Fitting a nanobody to an aromatic patch with a polar rim

A surface that mixes aromatic rings with polar groups poses a chemical problem. The rings offer places for greasy side chains to settle, but covering them can also strip water from nearby polar atoms, which then need new hydrogen-bond partners. Our target, an AA1-like domain-containing protein from Amniculicola lignicola CBS 123094, has such a surface, and the binder is a nanobody. Every structure here is computed, and every verdict on binding comes from a prediction of the interface, not a measurement.

The target sequence: MKSFITAALIATALAAPANLEKRRSGTVTVFNNANYGGGSASFTIDLASDNKCRTLPAGIAGQVSSVRLLPTNSYVYCQLSATTNCDTSQGSTWFFSVDVPNLASSDYAFDNRAQSIWCSDNGA

The starting nanobody: QVQLVESGGGSVQAGGSLRLSCAASGSISSIYFMAWFRQAPGKGREGVAVIDKRTNYADAVKGRFTISQDNAKNTLYLQMNSLKPEDTAMYYCAALRRGSPFAPVGSDSNYQYWGQGTQVTVSS

Predicted starting complex, target first:
Amino acid sequence: MKSFITAALIATALAAPANLEKRRSGTVTVFNNANYGGGSASFTIDLASDNKCRTLPAGIAGQVSSVRLLPTNSYVYCQLSATTNCDTSQGSTWFFSVDVPNLASSDYAFDNRAQSIWCSDNGA
Amino acid sequence: QVQLVESGGGSVQAGGSLRLSCAASGSISSIYFMAWFRQAPGKGREGVAVIDKRTNYADAVKGRFTISQDNAKNTLYLQMNSLKPEDTAMYYCAALRRGSPFAPVGSDSNYQYWGQGTQVTVSS
Repeated sequence: MKSFITAALIATALAAPANLEKRRSGTVTVFNNANYGGGSASFTIDLASDNKCRTLPAGIAGQVSSVRLLPTNSYVYCQLSATTNCDTSQGSTWFFSVDVPNLASSDYAFDNRAQSIWCSDNGA
Repeated sequence: QVQLVESGGGSVQAGGSLRLSCAASGSISSIYFMAWFRQAPGKGREGVAVIDKRTNYADAVKGRFTISQDNAKNTLYLQMNSLKPEDTAMYYCAALRRGSPFAPVGSDSNYQYWGQGTQVTVSS
């Protein structure tokens, strides 16, 4: 969570866990207007988590028109779903690993439909 | 360096079922996603299903088709139930190589390796 805790860090009184490998792969931001405009919500992608699903906040759920994936090494991919729990039975996007400037485009056809987002890594 | 071989196609009446298989061999550790695509005569090739840490389907097949894989045998499957005449197409197995960002994963331009295809024909 607070990456610059530095490790404080490193508080000498604690034994560090062996082999702690933690991959943080960036931030995903959803926007209520196309082309990354309007209100937004941001999520840190934490690849160490078993639960990769995020329910969108009530202020933006059902109103997402664009998505930005920043900053990544191109290893992150996401999927938007029309349910609050990332179940795809009511519709979803395909996985994508690039910014989506307009969810209304025929590649996605998902404008104003997202209620949740699921993100993971591409295994690089 | 990756070879993909499909099997299991054939002719079936509407409402019937088929199960497709795709055997992968060669440099399989370089594969990120395996997917099924299909191409009806005179149409572009479209994504049907993709699997990685979770499954992803075209809207037209959700609830009727199930993608799965057997990693011990490097084999991808597509169980197709409740088949309709509009499912008639050449079905292709495809693989996307690790390390590249991708547009929506259902786009055929993302994929480097392709099988020869297996024909599925659904009659009324």

Residues are numbered sequentially along each chain, not by an antibody scheme. The site includes the target's Y77, W94, F95 and W118, bordered by polar residues such as Q79, D121 and N122. Each step mutates the working design, the best nanobody so far, and is compared with it.

Is the G106S variant predicted to bind more tightly or more loosely than the starting design? More tightly. Glycine at this CDR3 position only grazes the target's W94, whereas serine rests against it and forms a hydrogen bond. A small side chain seems to make use of empty space beside the ring. G106S enters the working design.

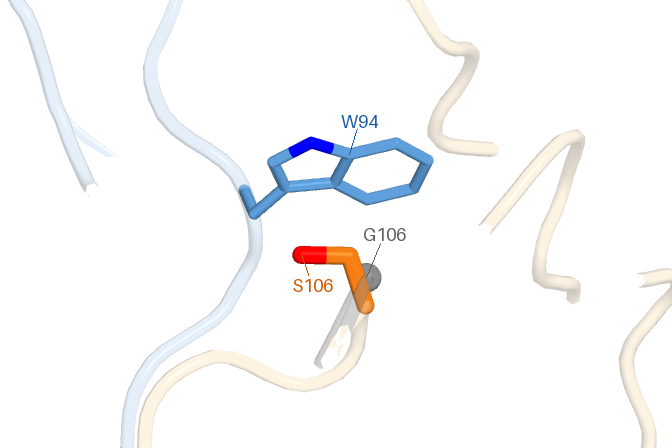
G106S beside the target's W94, with the old side chain in gray, the new one in orange and target residues in blue. These views use one predicted model apiece and draw its polar contacts as dashes; some don't hold up in repeat predictions, and the text doesn't count them.

Would N56Q+A58G+P101T+S106T make predicted binding worse or better? Far worse. In CDR2, Q56 keeps the asparagine's contacts and adds a hydrogen bond to the target's Q79, but G58 largely loses touch with W94. In CDR3, T101 leaves the target's N73 and T106 drops the hydrogen bond to W94. A looser hold on that tryptophan may matter, though no single mutation can be blamed.

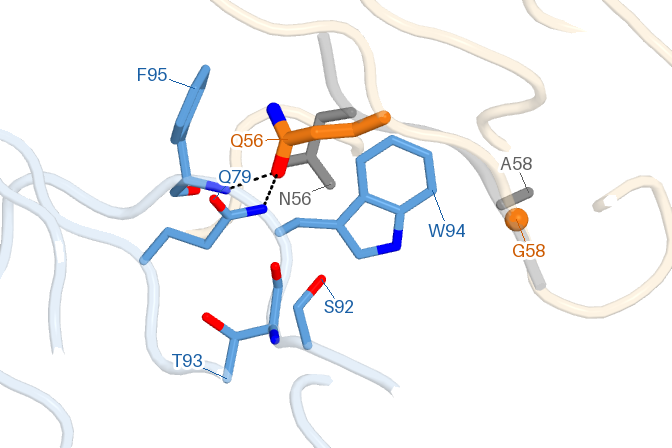
N56Q and A58G near the target's Q79, W94 and F95.

Is N56A harmful or helpful to the modelled complex? Roughly neutral. Alanine gives up the hydrogen bond to the backbone of the target's F95 but still lies against W94 and F95, suggesting that the bond is dispensable. The working design stays as it is.

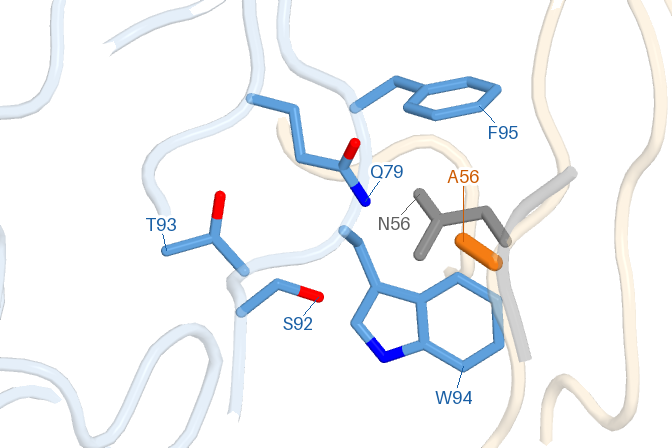
N56A near the target's W94 and F95.

If Y32D were the only difference, would predicted binding remain the same? Yes, about the same. This CDR1 tyrosine covers the target's Y77, N122 and G123 and hydrogen-bonds to the backbone from D121 to G123. Aspartate contacts only N122, with a hydrogen bond, while the binder's F33 and R98 find new contacts at N122 and A124. These may compensate for the ring, but the mutation is not kept.

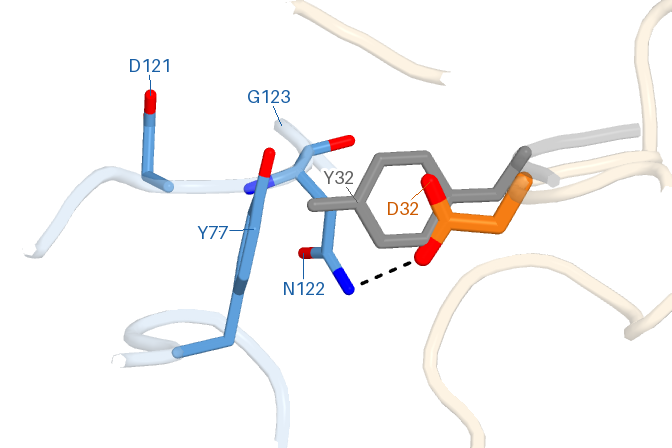
Y32D with the target's Y77, D121, N122 and G123.

Is F33L+N56V likely to harm binding? No, the prediction improves. V56 sits against the target's W94 and F95 without the old hydrogen bond, a plausible fit for a nonpolar side chain. In CDR1, L33 loses the phenylalanine's contacts with Y77 and F95. Elsewhere, the binder's D52 settles against Y77 and its S106 stops hydrogen-bonding to W94. The contacts do not clearly explain the gain, and both mutations go forward together.

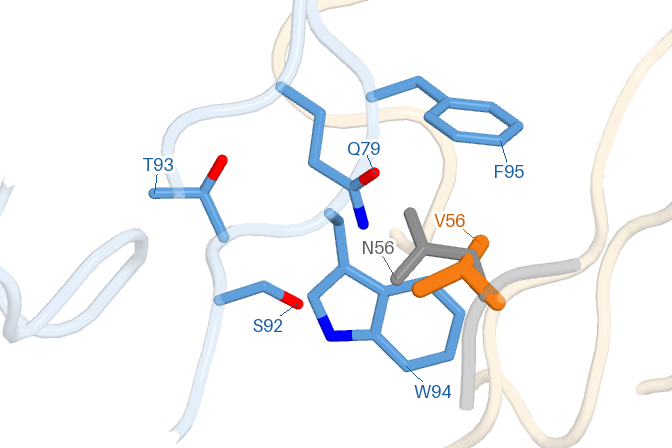
N56V near the target's W94 and F95.

Does Y32L+V105S sacrifice predicted binding strength? Yes, a great deal. V105 in CDR3 lies on the target's W94 and F95 and pairs its backbone with that of F95, while serine hardly reaches either residue. L32 retains only the contact with N122, and the binder's K53 ends up near the like-charged K52 of the target. Since position 32 has already tolerated aspartate, losing valine's nonpolar bulk is the likelier cause.

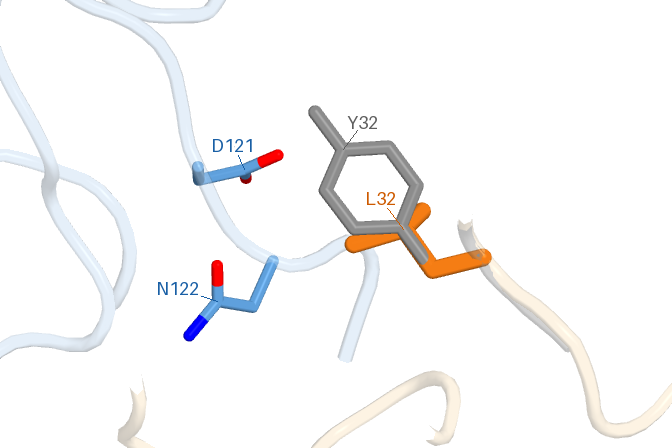
Y32L near the target's D121 and N122, with the old binder laid onto the new pose.

Does the model have Y32R+D52Y+V105Q+S106N binding more tightly or more loosely? Far more loosely, with no reliable placement on the target. The original residues 32 and 52 both touch the target's Y77, and 105 and 106 both touch W94. Disturbing both areas may be too much, but there are no trustworthy new contacts to inspect.

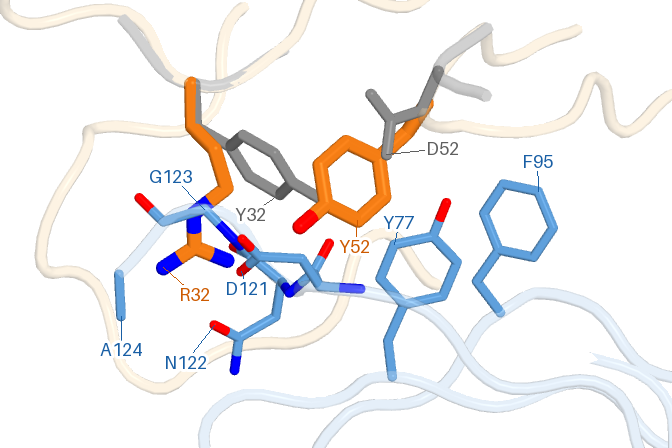
Y32R and D52Y near the target's Y77 and N122, with the variant laid onto the earlier design's pose.

Hypothetically, would Y32T+F102Q make binding worse or better? The prediction is far worse. F102 in CDR3 nestles against the target's Y77, F95, F96 and S97. Glutamine preserves the backbone hydrogen bonds to S97 but none of that packing, and T32 touches only N122. The missing phenyl ring is the natural suspect, although it is not tested alone.

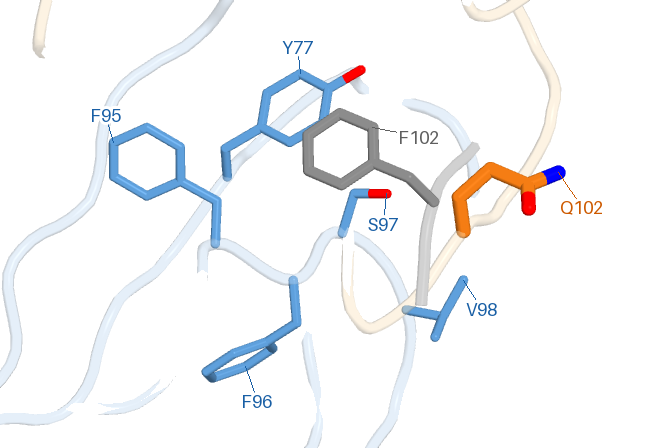
F102Q with the target's Y77, F95, F96 and S97.

Is D52E+K53Y+R54G+Y57F expected to harm or help the complex? It is very harmful, and the model cannot settle on an arrangement. In the working design, CDR2 residue D52 hydrogen-bonds to the target's Y77, K53 and R54 lie against W118, and Y57 just brushes W94. Removing both long, positive side chains plausibly undoes the loop's grip, though their share of the loss is unknown.

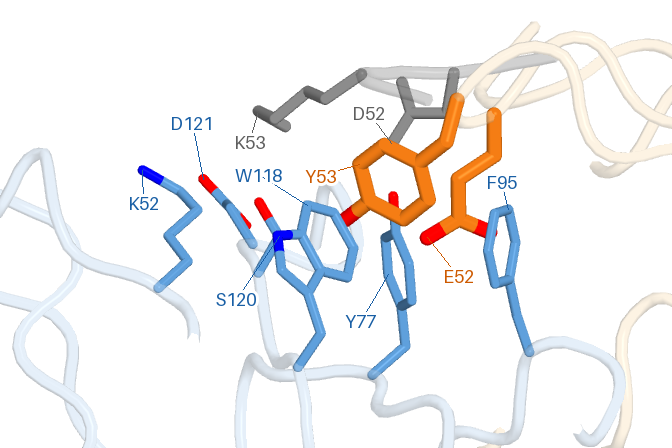
K53Y and D52E near the target's Y77, W118 and D121, with the variant laid onto the earlier design's pose.

With Y32L+V50I as the only difference, would computed binding hold steady? No, it falls sharply. I50 in CDR2 touches the target's W94 and F95 just as valine does. L32 still meets Y77 and N122 but loses the hydrogen bond to the D121 backbone, and other hydrogen bonds come and go. These contacts give no clear explanation, though isoleucine's extra carbon might crowd the rings.

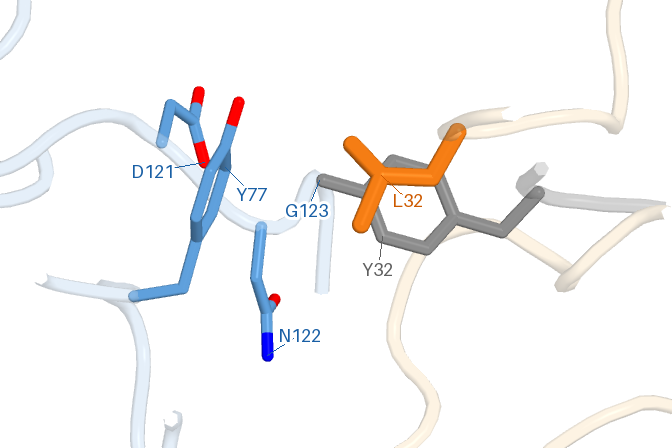
Y32L with the target's Y77, D121, N122 and G123.

Is V50Y likely to be harmful to binding? Yes, the prediction is far worse and yields no dependable complex. Valine already reaches the target's W94 and F95, so there is probably no room for a tyrosine ring. A tight space would also fit the previous step.

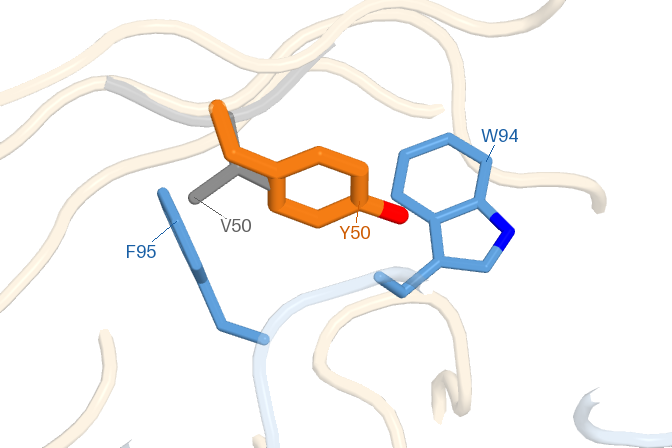
V50Y beside the target's W94 and F95.

Does K53F+T55P cost any predicted strength? Yes, a lot. F53 still lies on the target's W118, but cannot make lysine's hydrogen bond to the D121 backbone or offer a positive charge near that acidic residue. P55 loses threonine's faint contact with F95 and may also distort CDR2. Either mutation could be responsible.

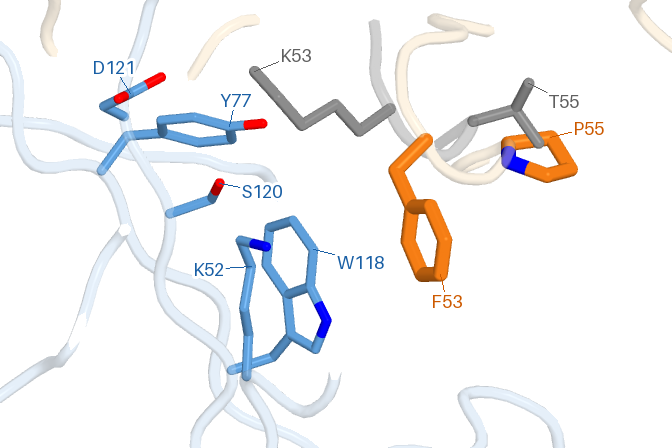
K53F and T55P near the target's W118, S120 and D121.

Should we expect D52L+R54W+F102N+V105I to bind more tightly or more loosely? Far more loosely, and no convincing complex emerges. In CDR2, the mutations remove the side chains that hydrogen-bond to the target's Y77 and C86. In CDR3, they replace two residues that rest on F95. Their effects cannot be separated.

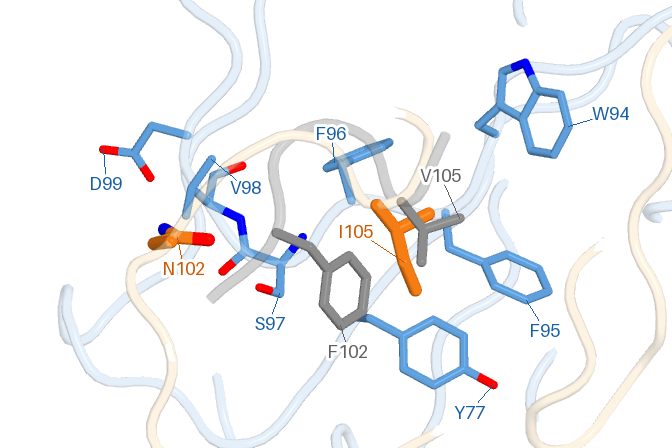
F102N and V105I near the target's Y77, W94 and F95, with the variant laid onto the earlier design's pose.

Would R54M make the modelled binding worse or better? Far worse, again without a reliable placement. Arginine lies along the target's F95 and W118 and donates a hydrogen bond to the C86 backbone. Methionine is also long and flexible, but lacks the flat, charged tip that can both bond and stack on rings. That tip appears to be what counts.

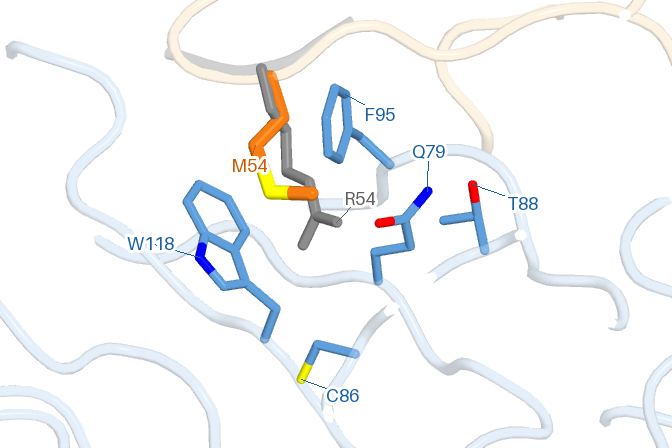
R54M with the target's C86, F95 and W118.

Is A103V predicted to be harmful or helpful? Harmful. This CDR3 alanine sits against the target's V98, while the larger valine merely skims F95, F96 and V98. The binder's D52 also loses its packing against Y77. The branched side chain may nudge the loop out of its seat.

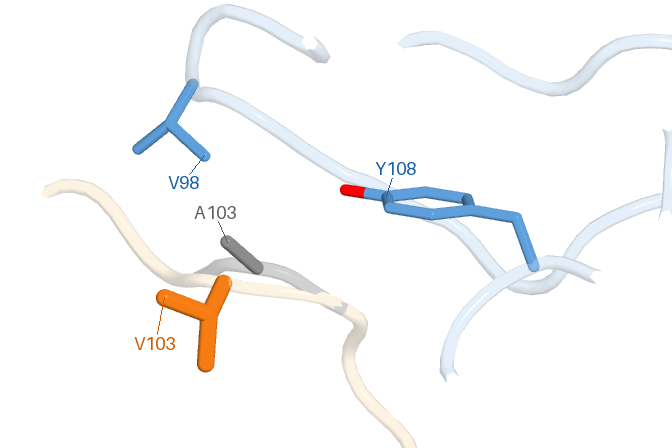
A103V near the target's V98 and Y108.

If Y32L+V56A+P101T+S107K were the only difference, would predicted binding stay the same? No, it increases. In CDR3, S107 has no lasting contact, whereas K107 forms a salt bridge with the target's D107. L32 touches Y77 and N122, A56 keeps W94 but leaves F95, and T101 remains as peripheral as proline. The binder's L33 now reaches F95 too.

The salt bridge is an appealing explanation, but it is not isolated. Y32L evidently can be tolerated, which shifts suspicion for its earlier losses toward V105S and V50I. All four mutations join the working design.

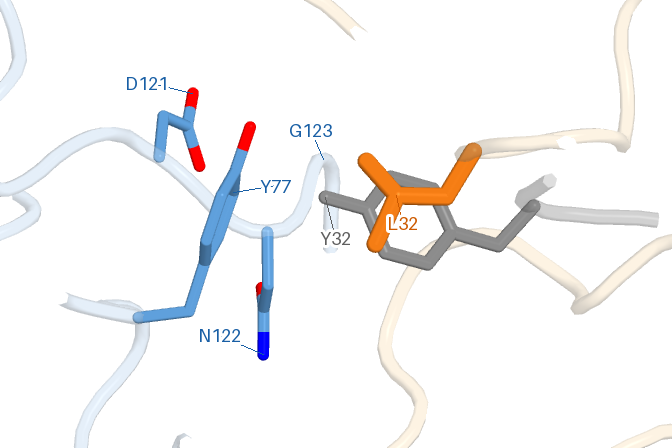
Y32L with the target's Y77, D121, N122 and G123.

Is S100T likely to harm binding? No, it is predicted to be neutral. Serine in CDR3 hydrogen-bonds to the target's N122 through its own backbone, while threonine only brushes S97 and N122. That bond seems to contribute little, and the working design keeps serine.

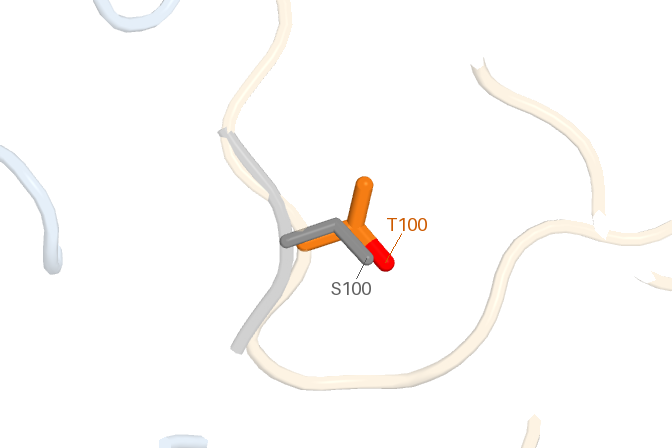
S100T, with no target residue close enough to be drawn.

The best design overall therefore carries Y32L+F33L+N56A+P101T+G106S+S107K relative to the start. It is predicted to bind far better than the starting nanobody, with a confidently modelled interface.

The final sequence: QVQLVESGGGSVQAGGSLRLSCAASGSISSILLMAWFRQAPGKGREGVAVIDKRTAYADAVKGRFTISQDNAKNTLYLQMNSLKPEDTAMYYCAALRRGSTFAPVSKDSNYQYWGQGTQVTVSS

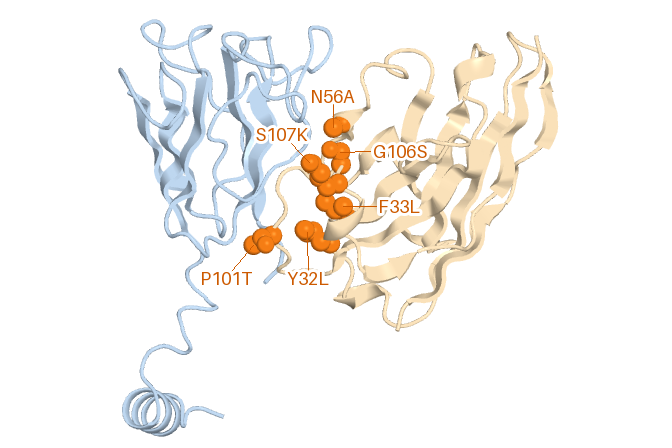
The whole final complex, with the target in pale blue, the binder in pale orange and side chains that differ from the start as orange spheres.

The predictions favor a binder that covers the target's W94 and F95 with compact side chains: valine at 50 and 105, alanine or valine at 56, and serine at 106. They favor arginine at 54, lying on F95 and W118 while hydrogen-bonding to Q79 and the C86 backbone, and alanine at 103 against the target's V98.

On the less direct evidence of combined mutations, they also favor phenylalanine at 102 among the target's Y77, F95 and F96, aspartate at 52 bonded to Y77, lysine at 53 along W118, and lysine at 107 facing the target's D107. Binder positions 32, 56 and 100 allow some choice. The clearest things to avoid are a bulky ring at 50, valine at 103 and loss of the arginine tip at 54, and polar replacements at 102 or 105 look risky as well.